# Design review: a nanobody against a LytTR family transcriptional regulator

The starting design is a 117-residue nanobody modelled against a LytTR family transcriptional regulator from Bacillaceae.

Target: MRATIKLEMLVDVTAENKYAMGAEIFVAGELVKVASLYVTAESGNQAIYLAIARVLEELPNEVDSVLFRSSHRQFIKRTKLRERFEVIADGKTLYFQKVRKQHIALLLADDAIKRQADCIANI

Starting nanobody: QVQLVESGGGLVQPGGSLRLSCAASRSISGVFKVGWYRQAPGKERESVASHFSDGTIYYADSVKGRFTISRDNAKNTVYLQMNSLKPEDTAVYYCTTLSLSEKRGSWGQGTQVTVSS

Folding the sequences together gives this model.
């Protein structure tokens, strides 16, 4: 079973080491959850790592392959991403694709900045 | 939790029109998304139209150009105008909201739309 994750990041310019991540979580082509995450991290790359780890925890056990789609520059460097995420993949096959900005995921990230708190919501 | 009540469903000829209404028990101006889903017999439910908090609107490809979602925040009501109806539009239509502050979606009981000659 395959999941697709639309993932975007914003920096909270009003706070040190704070990043916001928005995610739309699709399982078998259906949107099942959204995430609006407010993350403390030393860098944007670390914030993305923490967000991906958090999203993987939300997937059904039946999911064995996951496609992450993001506009973030890190997604150009697929080999580095696969190496970085090998430990948290927990037997899942992870794919990464650089895409143009994804409006709904950015709106979820913006909500996290406004609330300064995490939210994961079922559809 | 917001309560949602759909109305306006019914039997209509192919090519006809219907307007669905969804009355919300509380303000919907602050929710992340309002929308319409449908489920036909023996099929999985599908998103039909979504209206996001920033005004962005999305439609399923199968209904683009025929269906229009709108909302009236003063009346706490969401609408779905359905034109040029086809037999494949036959389904139960559900009004939905997604509230991030409440960490949940809410669903109405549904209204039947049947498109048949």

Every structure and outcome here is computed from predicted interfaces, not measured. Numbering is sequential along each chain, rather than by an antibody scheme.

The binder's Phe32 (CDR1) and Phe52, Asp54 and Thr56 (CDR2) sit against a target helix bearing His103, Ile104, Leu107 and Leu108. CDR3 reaches across to the neighbouring strands, where the backbone of binder Gly105 hydrogen-bonds to that of target Asn122. Framework Glu44 lies near the target's like-charged Glu30. Each mutant is built on, and compared with, the best design so far, called the template.

Mutant 1. Predicted affinity (F52Y, S53G, G105N): a decline from the template. No reliable pose emerges. In the template, Phe52 rests on target Ile104, Ser53 grazes Leu107 and Gly105 pairs with Asn122. Added polarity or a looser CDR2 could be responsible, but the mutations cannot be separated.

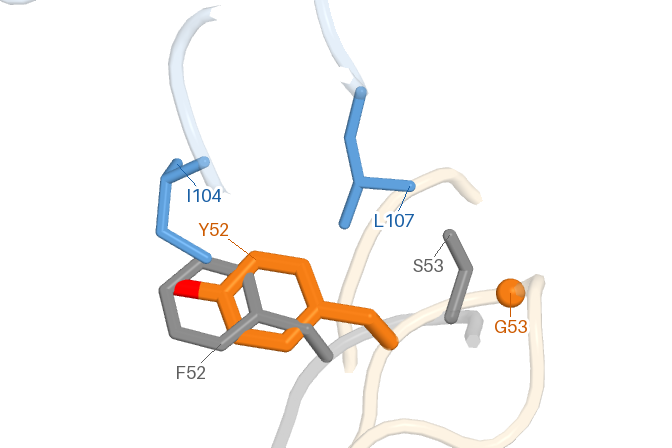
F52Y and S53G near target Ile104 and Leu107, with old side chains gray, new ones orange and target residues blue. In every panel, a dashed line is a polar contact in that particular model; the description keeps to bonds found in a majority of the models.

Mutant 2. With T56R, L98R and K103N introduced, predicted affinity falls, and the placement is uncertain. Thr56 had hydrogen-bonded to target His103, while CDR3's Leu98 lay against Val34 and Ile123, and Lys103 against Cys119. An arginine may fit poorly in Leu98's nonpolar setting.

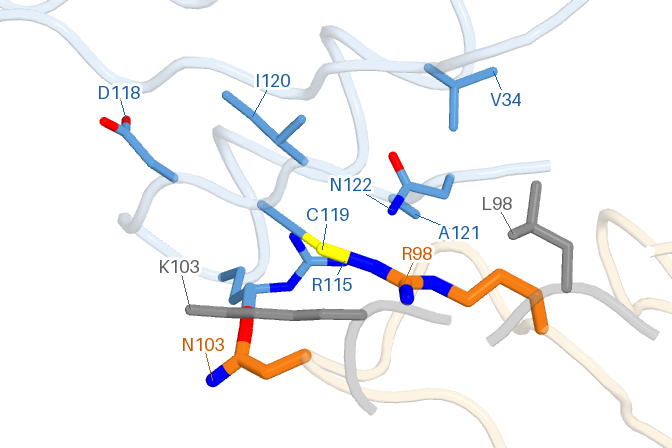
L98R and K103N with target residues including Val34, Cys119 and Asn122.

Mutant 3. The thing to know about F32V, F52V and D54F is that together they weaken the predicted interaction. The mutant has no dependable pose. It gives up both rings on the target helix and the aspartate that hydrogen-bonded to His103, so no single loss can be blamed.

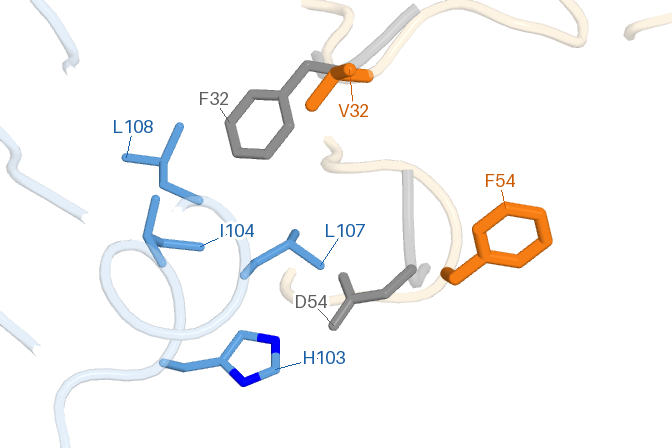
D54F and F32V laid onto the template's pose, with target His103, Ile104, Leu107 and Leu108.

Mutant 4. Here is what F32T does: it raises predicted affinity, and becomes the template. Phe32 covered target Ile104, Leu107 and Leu108, whereas Thr32 only brushes Asp111. The binder shifts, and Asp54 loses its helix contacts. In exchange, framework Tyr37 hydrogen-bonds to target Glu24 and meets Leu31, while Glu44 leaves Glu30 for Gly29. The bulky ring may have held the binder in a poorer position.

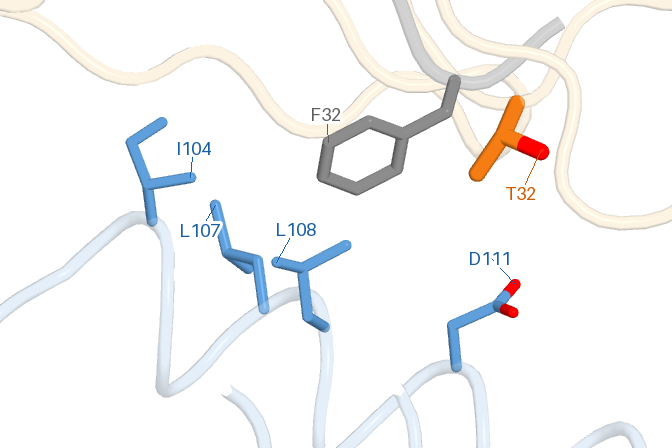
F32T with target Ile104, Leu107, Leu108 and Asp111.

Mutant 5. Predicted affinity (F52E, L98M, G105Q): a steep decline, with no trustworthy pose. Phe52 had covered target Ile104 and Leu107, an unlikely home for a carboxylate. The simultaneous changes at Leu98, on Val34, and Gly105, beside Asn122, may also contribute.

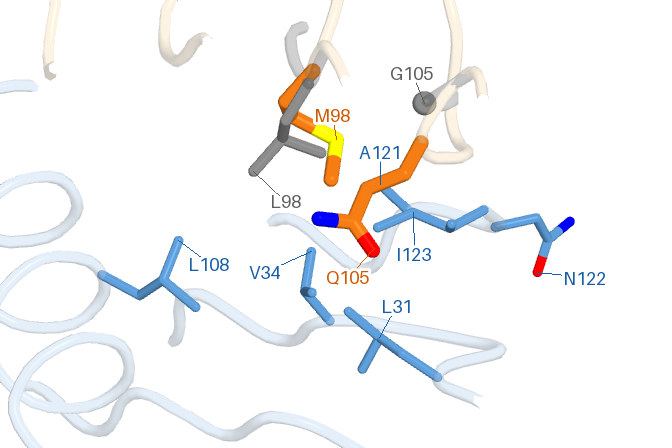
L98M and G105Q laid onto the template's pose, with target residues including Val34, Asn122 and Ile123.

Mutant 6. With F52S and L100P introduced, predicted affinity falls sharply and the pose is unresolved. Serine offers Ile104 and Leu107 little nonpolar surface. Proline may distort CDR3 where Leu100 met target Ser36, Asp111 and Cys119.

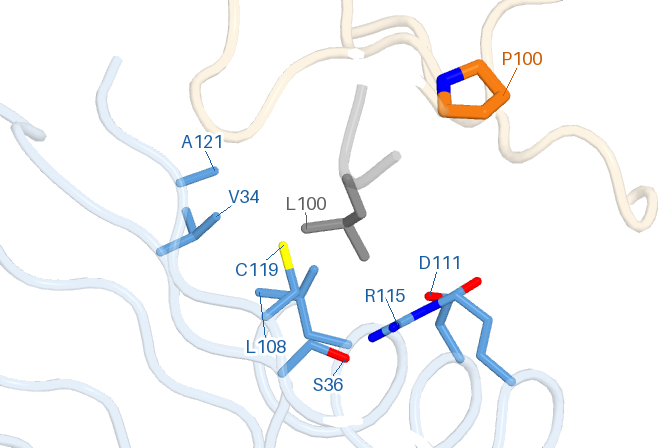
L100P laid onto the template's pose, with target residues including Ser36, Asp111 and Cys119.

Mutant 7. S50D and R104D together greatly weaken the predicted interaction, leaving no credible pose. CDR2's Ser50 only skimmed target Ile104, and CDR3's Arg104 only skimmed Ala121 and Asn122. Such light contacts explain little, though a charge beside Ile104 could be costly.

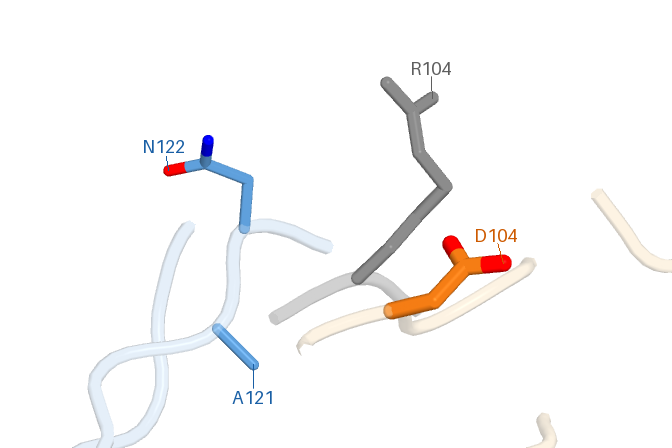
R104D with target Ala121 and Asn122.

Mutant 8. Here is what T32A, T56R and L100Y do: they lower predicted affinity markedly. The binder cannot be placed with confidence. Thr32 had grazed target Asp111, Thr56 rested on Leu107, and Leu100 sat between helix and strands. Either larger replacement might crowd the interface.

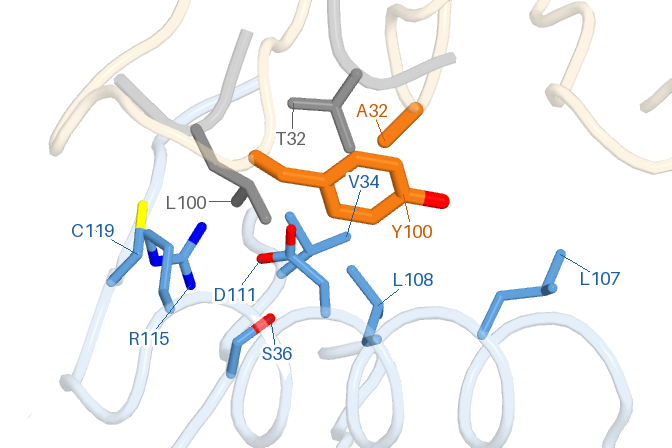
L100Y and T32A with target residues including Ser36, Leu107, Asp111 and Cys119.

Mutant 9. Predicted affinity (L100M, R104D): a large decline, again without a reliable pose. Methionine is a mild substitute for the leucine on target Cys119, whereas R104D reverses a charge near Asn122. Its presence in mutant 7 too makes R104D the likelier cause, although it is not tested alone.

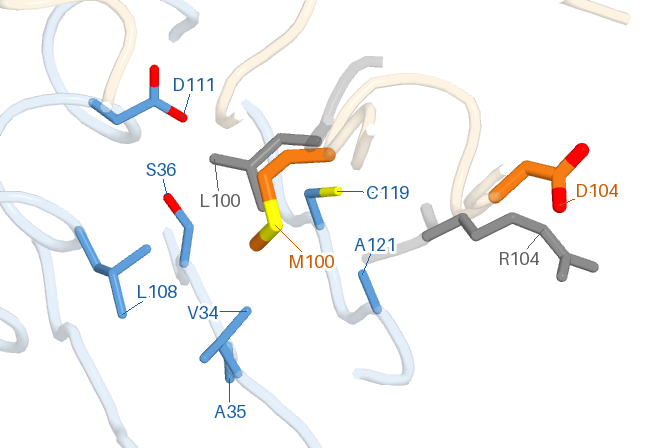
L100M and R104D with target residues including Val34, Ser36, Cys119 and Ala121.

Mutant 10. With F52H and G105L introduced, predicted affinity drops steeply. The binder adopts a different pose. Position 52 leaves target Ile104 and Leu107 to hydrogen-bond with Glu57 and Asp90, and position 105 exchanges its Asn122 pairing for contact with Ile88. These new contacts apparently cannot replace the original site.

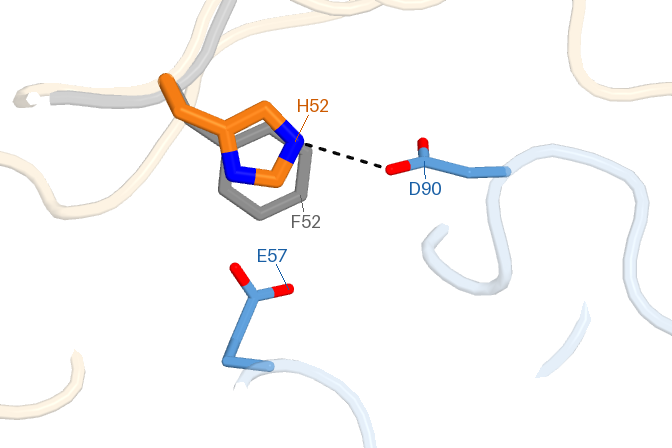
F52H with target Glu57 and Asp90, the old binder laid onto the new pose.

Mutant 11. L100M, S101E and G105I together strengthen the predicted interaction, and all three enter the template. Ile105 keeps the backbone bond to target Asn122 and adds side-chain packing on Lys33, Val34, Ala121, Asn122 and Ile123, while framework Trp107 loses Ile123. Met100 retains Ser36 and Cys119 and trades Asp111 for Val34. Position 101 has no lasting contact before or after. Filling the space beside the strands is a plausible explanation, but no mutation is isolated.

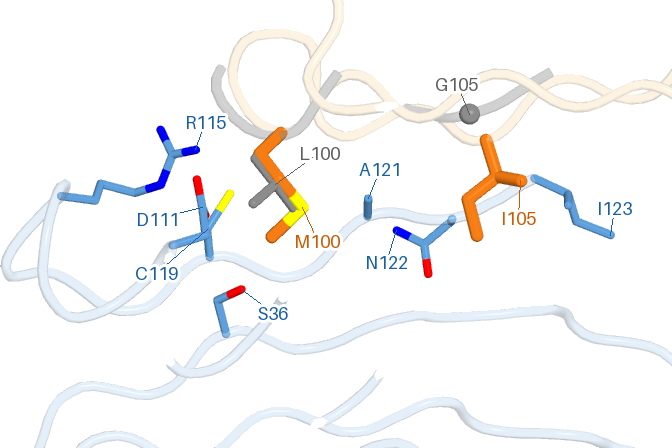
L100M and G105I with target residues including Ser36, Cys119, Ala121, Asn122 and Ile123.

Mutant 12. Here is what K33A and S50V do: they raise predicted affinity, and both are carried forward. Val50 sits against target Ile104, which serine only skimmed. In CDR1, Ala33 gives up the lysine's faint contacts with Glu24 and Ile104. Better nonpolar cover of Ile104 may account for the gain, though removing the lysine could also help.

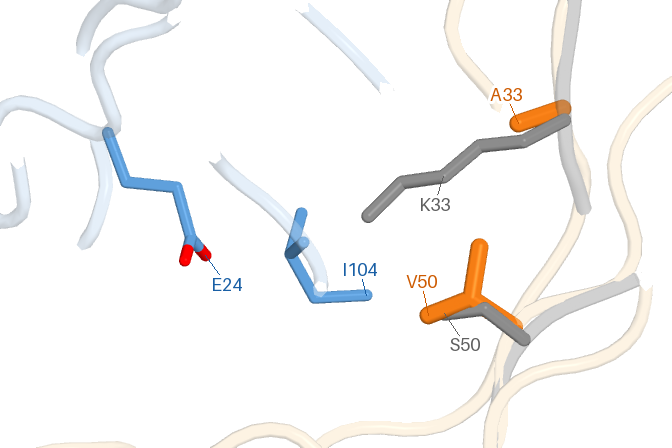
S50V and K33A with target Glu24 and Ile104.

Mutant 13. Predicted affinity (T32L, Y58K): far below the template, with no dependable pose. Thr32 had only brushed target Asp111 and Arg115, but CDR2's Tyr58 lay against His103 and Ile104. Replacing that ring with a flexible, charged chain looks the more disruptive change.

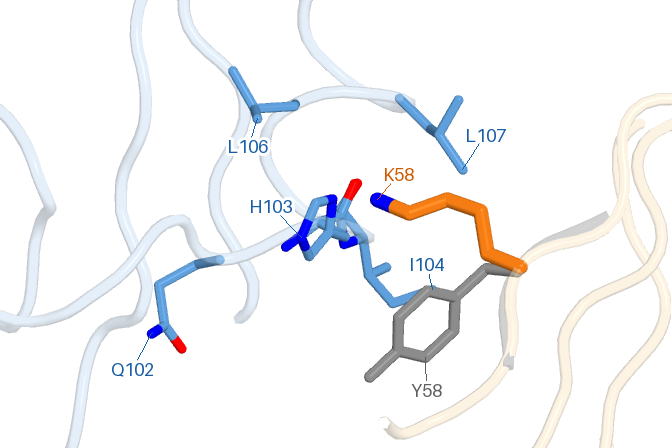
Y58K laid onto the template's pose, with target residues including His103, Ile104 and Leu107.

Mutant 14. With F52L, Y58A and I105Q introduced, predicted affinity falls a long way, and the placement is uncertain. The mutant removes the rings on target Leu107 and His103/Ile104 and puts a polar side chain against Val34 and Ile123. Both halves of the interface probably suffer.

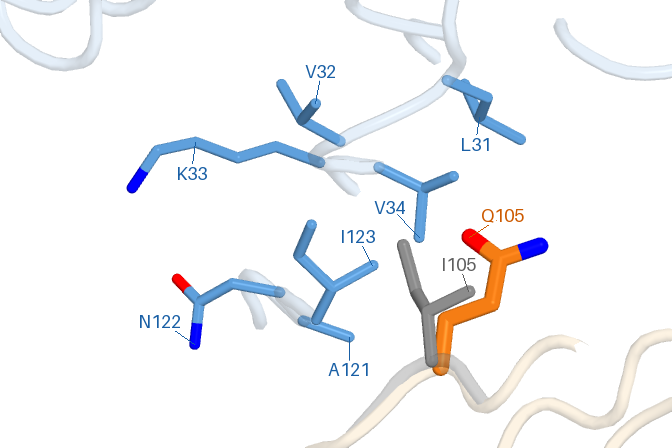
I105Q laid onto the template's pose, with target residues including Val34, Ala121, Asn122 and Ile123.

Mutant 15. The thing to know about S99D is that it leaves the predicted interaction essentially alone. Serine and aspartate alike make only glancing contact with target Ala121, so this CDR3 position seems peripheral. The template stands.

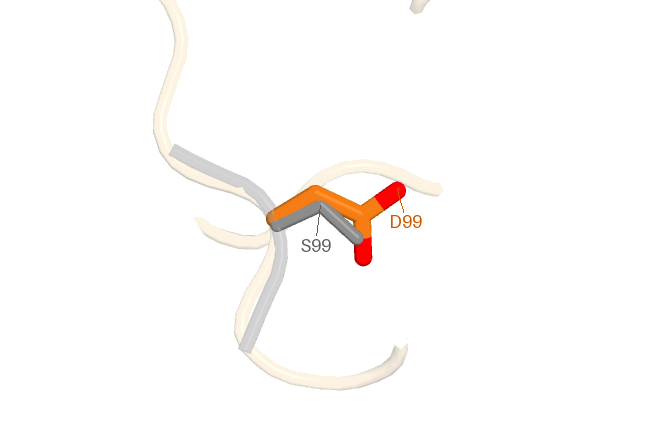
S99D, with no target residue close enough to be drawn.

Mutant 16. Here is what T32L and S99D do: they keep predicted affinity about the same, and neither is retained. Leu32 rests on target Asp111, which threonine only brushed, and Asp99 still grazes Ala121. Binder Glu101 gains a salt bridge to Arg115. The added contacts bring no clear benefit, perhaps because exposed charges are already well solvated.

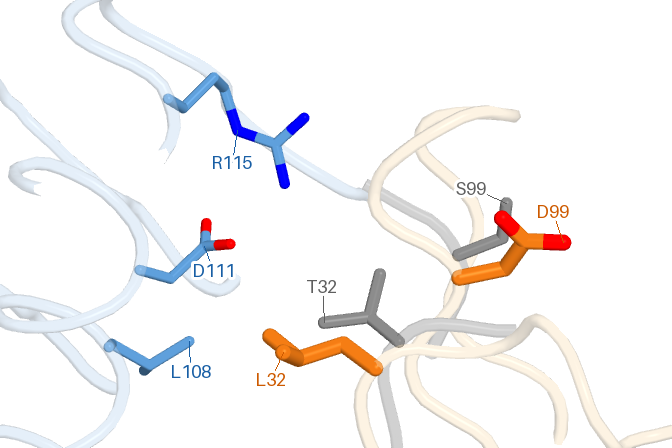
T32L and S99D with target Leu108, Asp111 and Arg115.

Mutant 17. Predicted affinity (Y58K): a large decline from the template. Lys58 keeps contact with target His103 but loses Ile104, and Phe52 picking up Ile104 does not compensate. This mutation alone suffices to explain mutant 13, and suggests that the tyrosine's broad ring matters here.

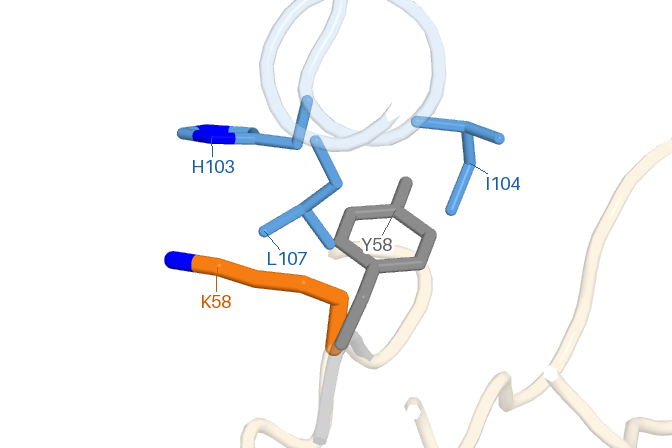
Y58K with target His103, Ile104 and Leu107.

The best design is mutant 12, which carries F32T, K33A, S50V, L100M, S101E and G105I. It has a confidently modelled interface and is predicted to bind far better than the start.

Final nanobody: QVQLVESGGGLVQPGGSLRLSCAASRSISGVTAVGWYRQAPGKERESVAVHFSDGTIYYADSVKGRFTISRDNAKNTVYLQMNSLKPEDTAVYYCTTLSMEEKRISWGQGTQVTVSS

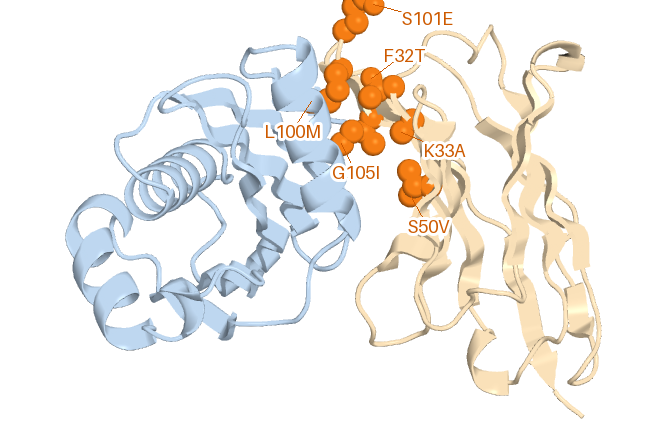
The final complex, with the target pale blue, the binder pale orange and side chains that differ from the start as orange spheres.

The predictions favor a binder that covers two largely nonpolar patches on this target. On the helix, Val50 and Tyr58 cover target Ile104, Tyr58 also meets His103, and Phe52 and Thr56 rest on Leu107. Keep a small hydrophobic residue at 50 and rings at 52 and 58. The evidence is firmest for Tyr58, since Phe52 is only ever changed in combination. Position 32 does better with threonine than phenylalanine, and tolerates leucine.

On the strands, the predictions favor aliphatic side chains at binder positions 98, 100 and 105 around target Val34, with Met100 reaching Cys119 and Ile105 reaching Ala121 and Ile123. Preserve the backbone bonds from Lys103 and Ile105 to target Asn122, and Arg104's bond to the Ile123 backbone. The framework contributes too: Tyr37 hydrogen-bonds to target Glu24, Arg45 forms a salt bridge with Glu30, and Tyr37 and Trp107 cover Leu31.

Position 99 accepts aspartate, and an extra salt bridge to target Arg115 brings no clear predicted gain. Avoid lysine at 58, and treat aspartate at 104 and new charges against either nonpolar patch as likely liabilities.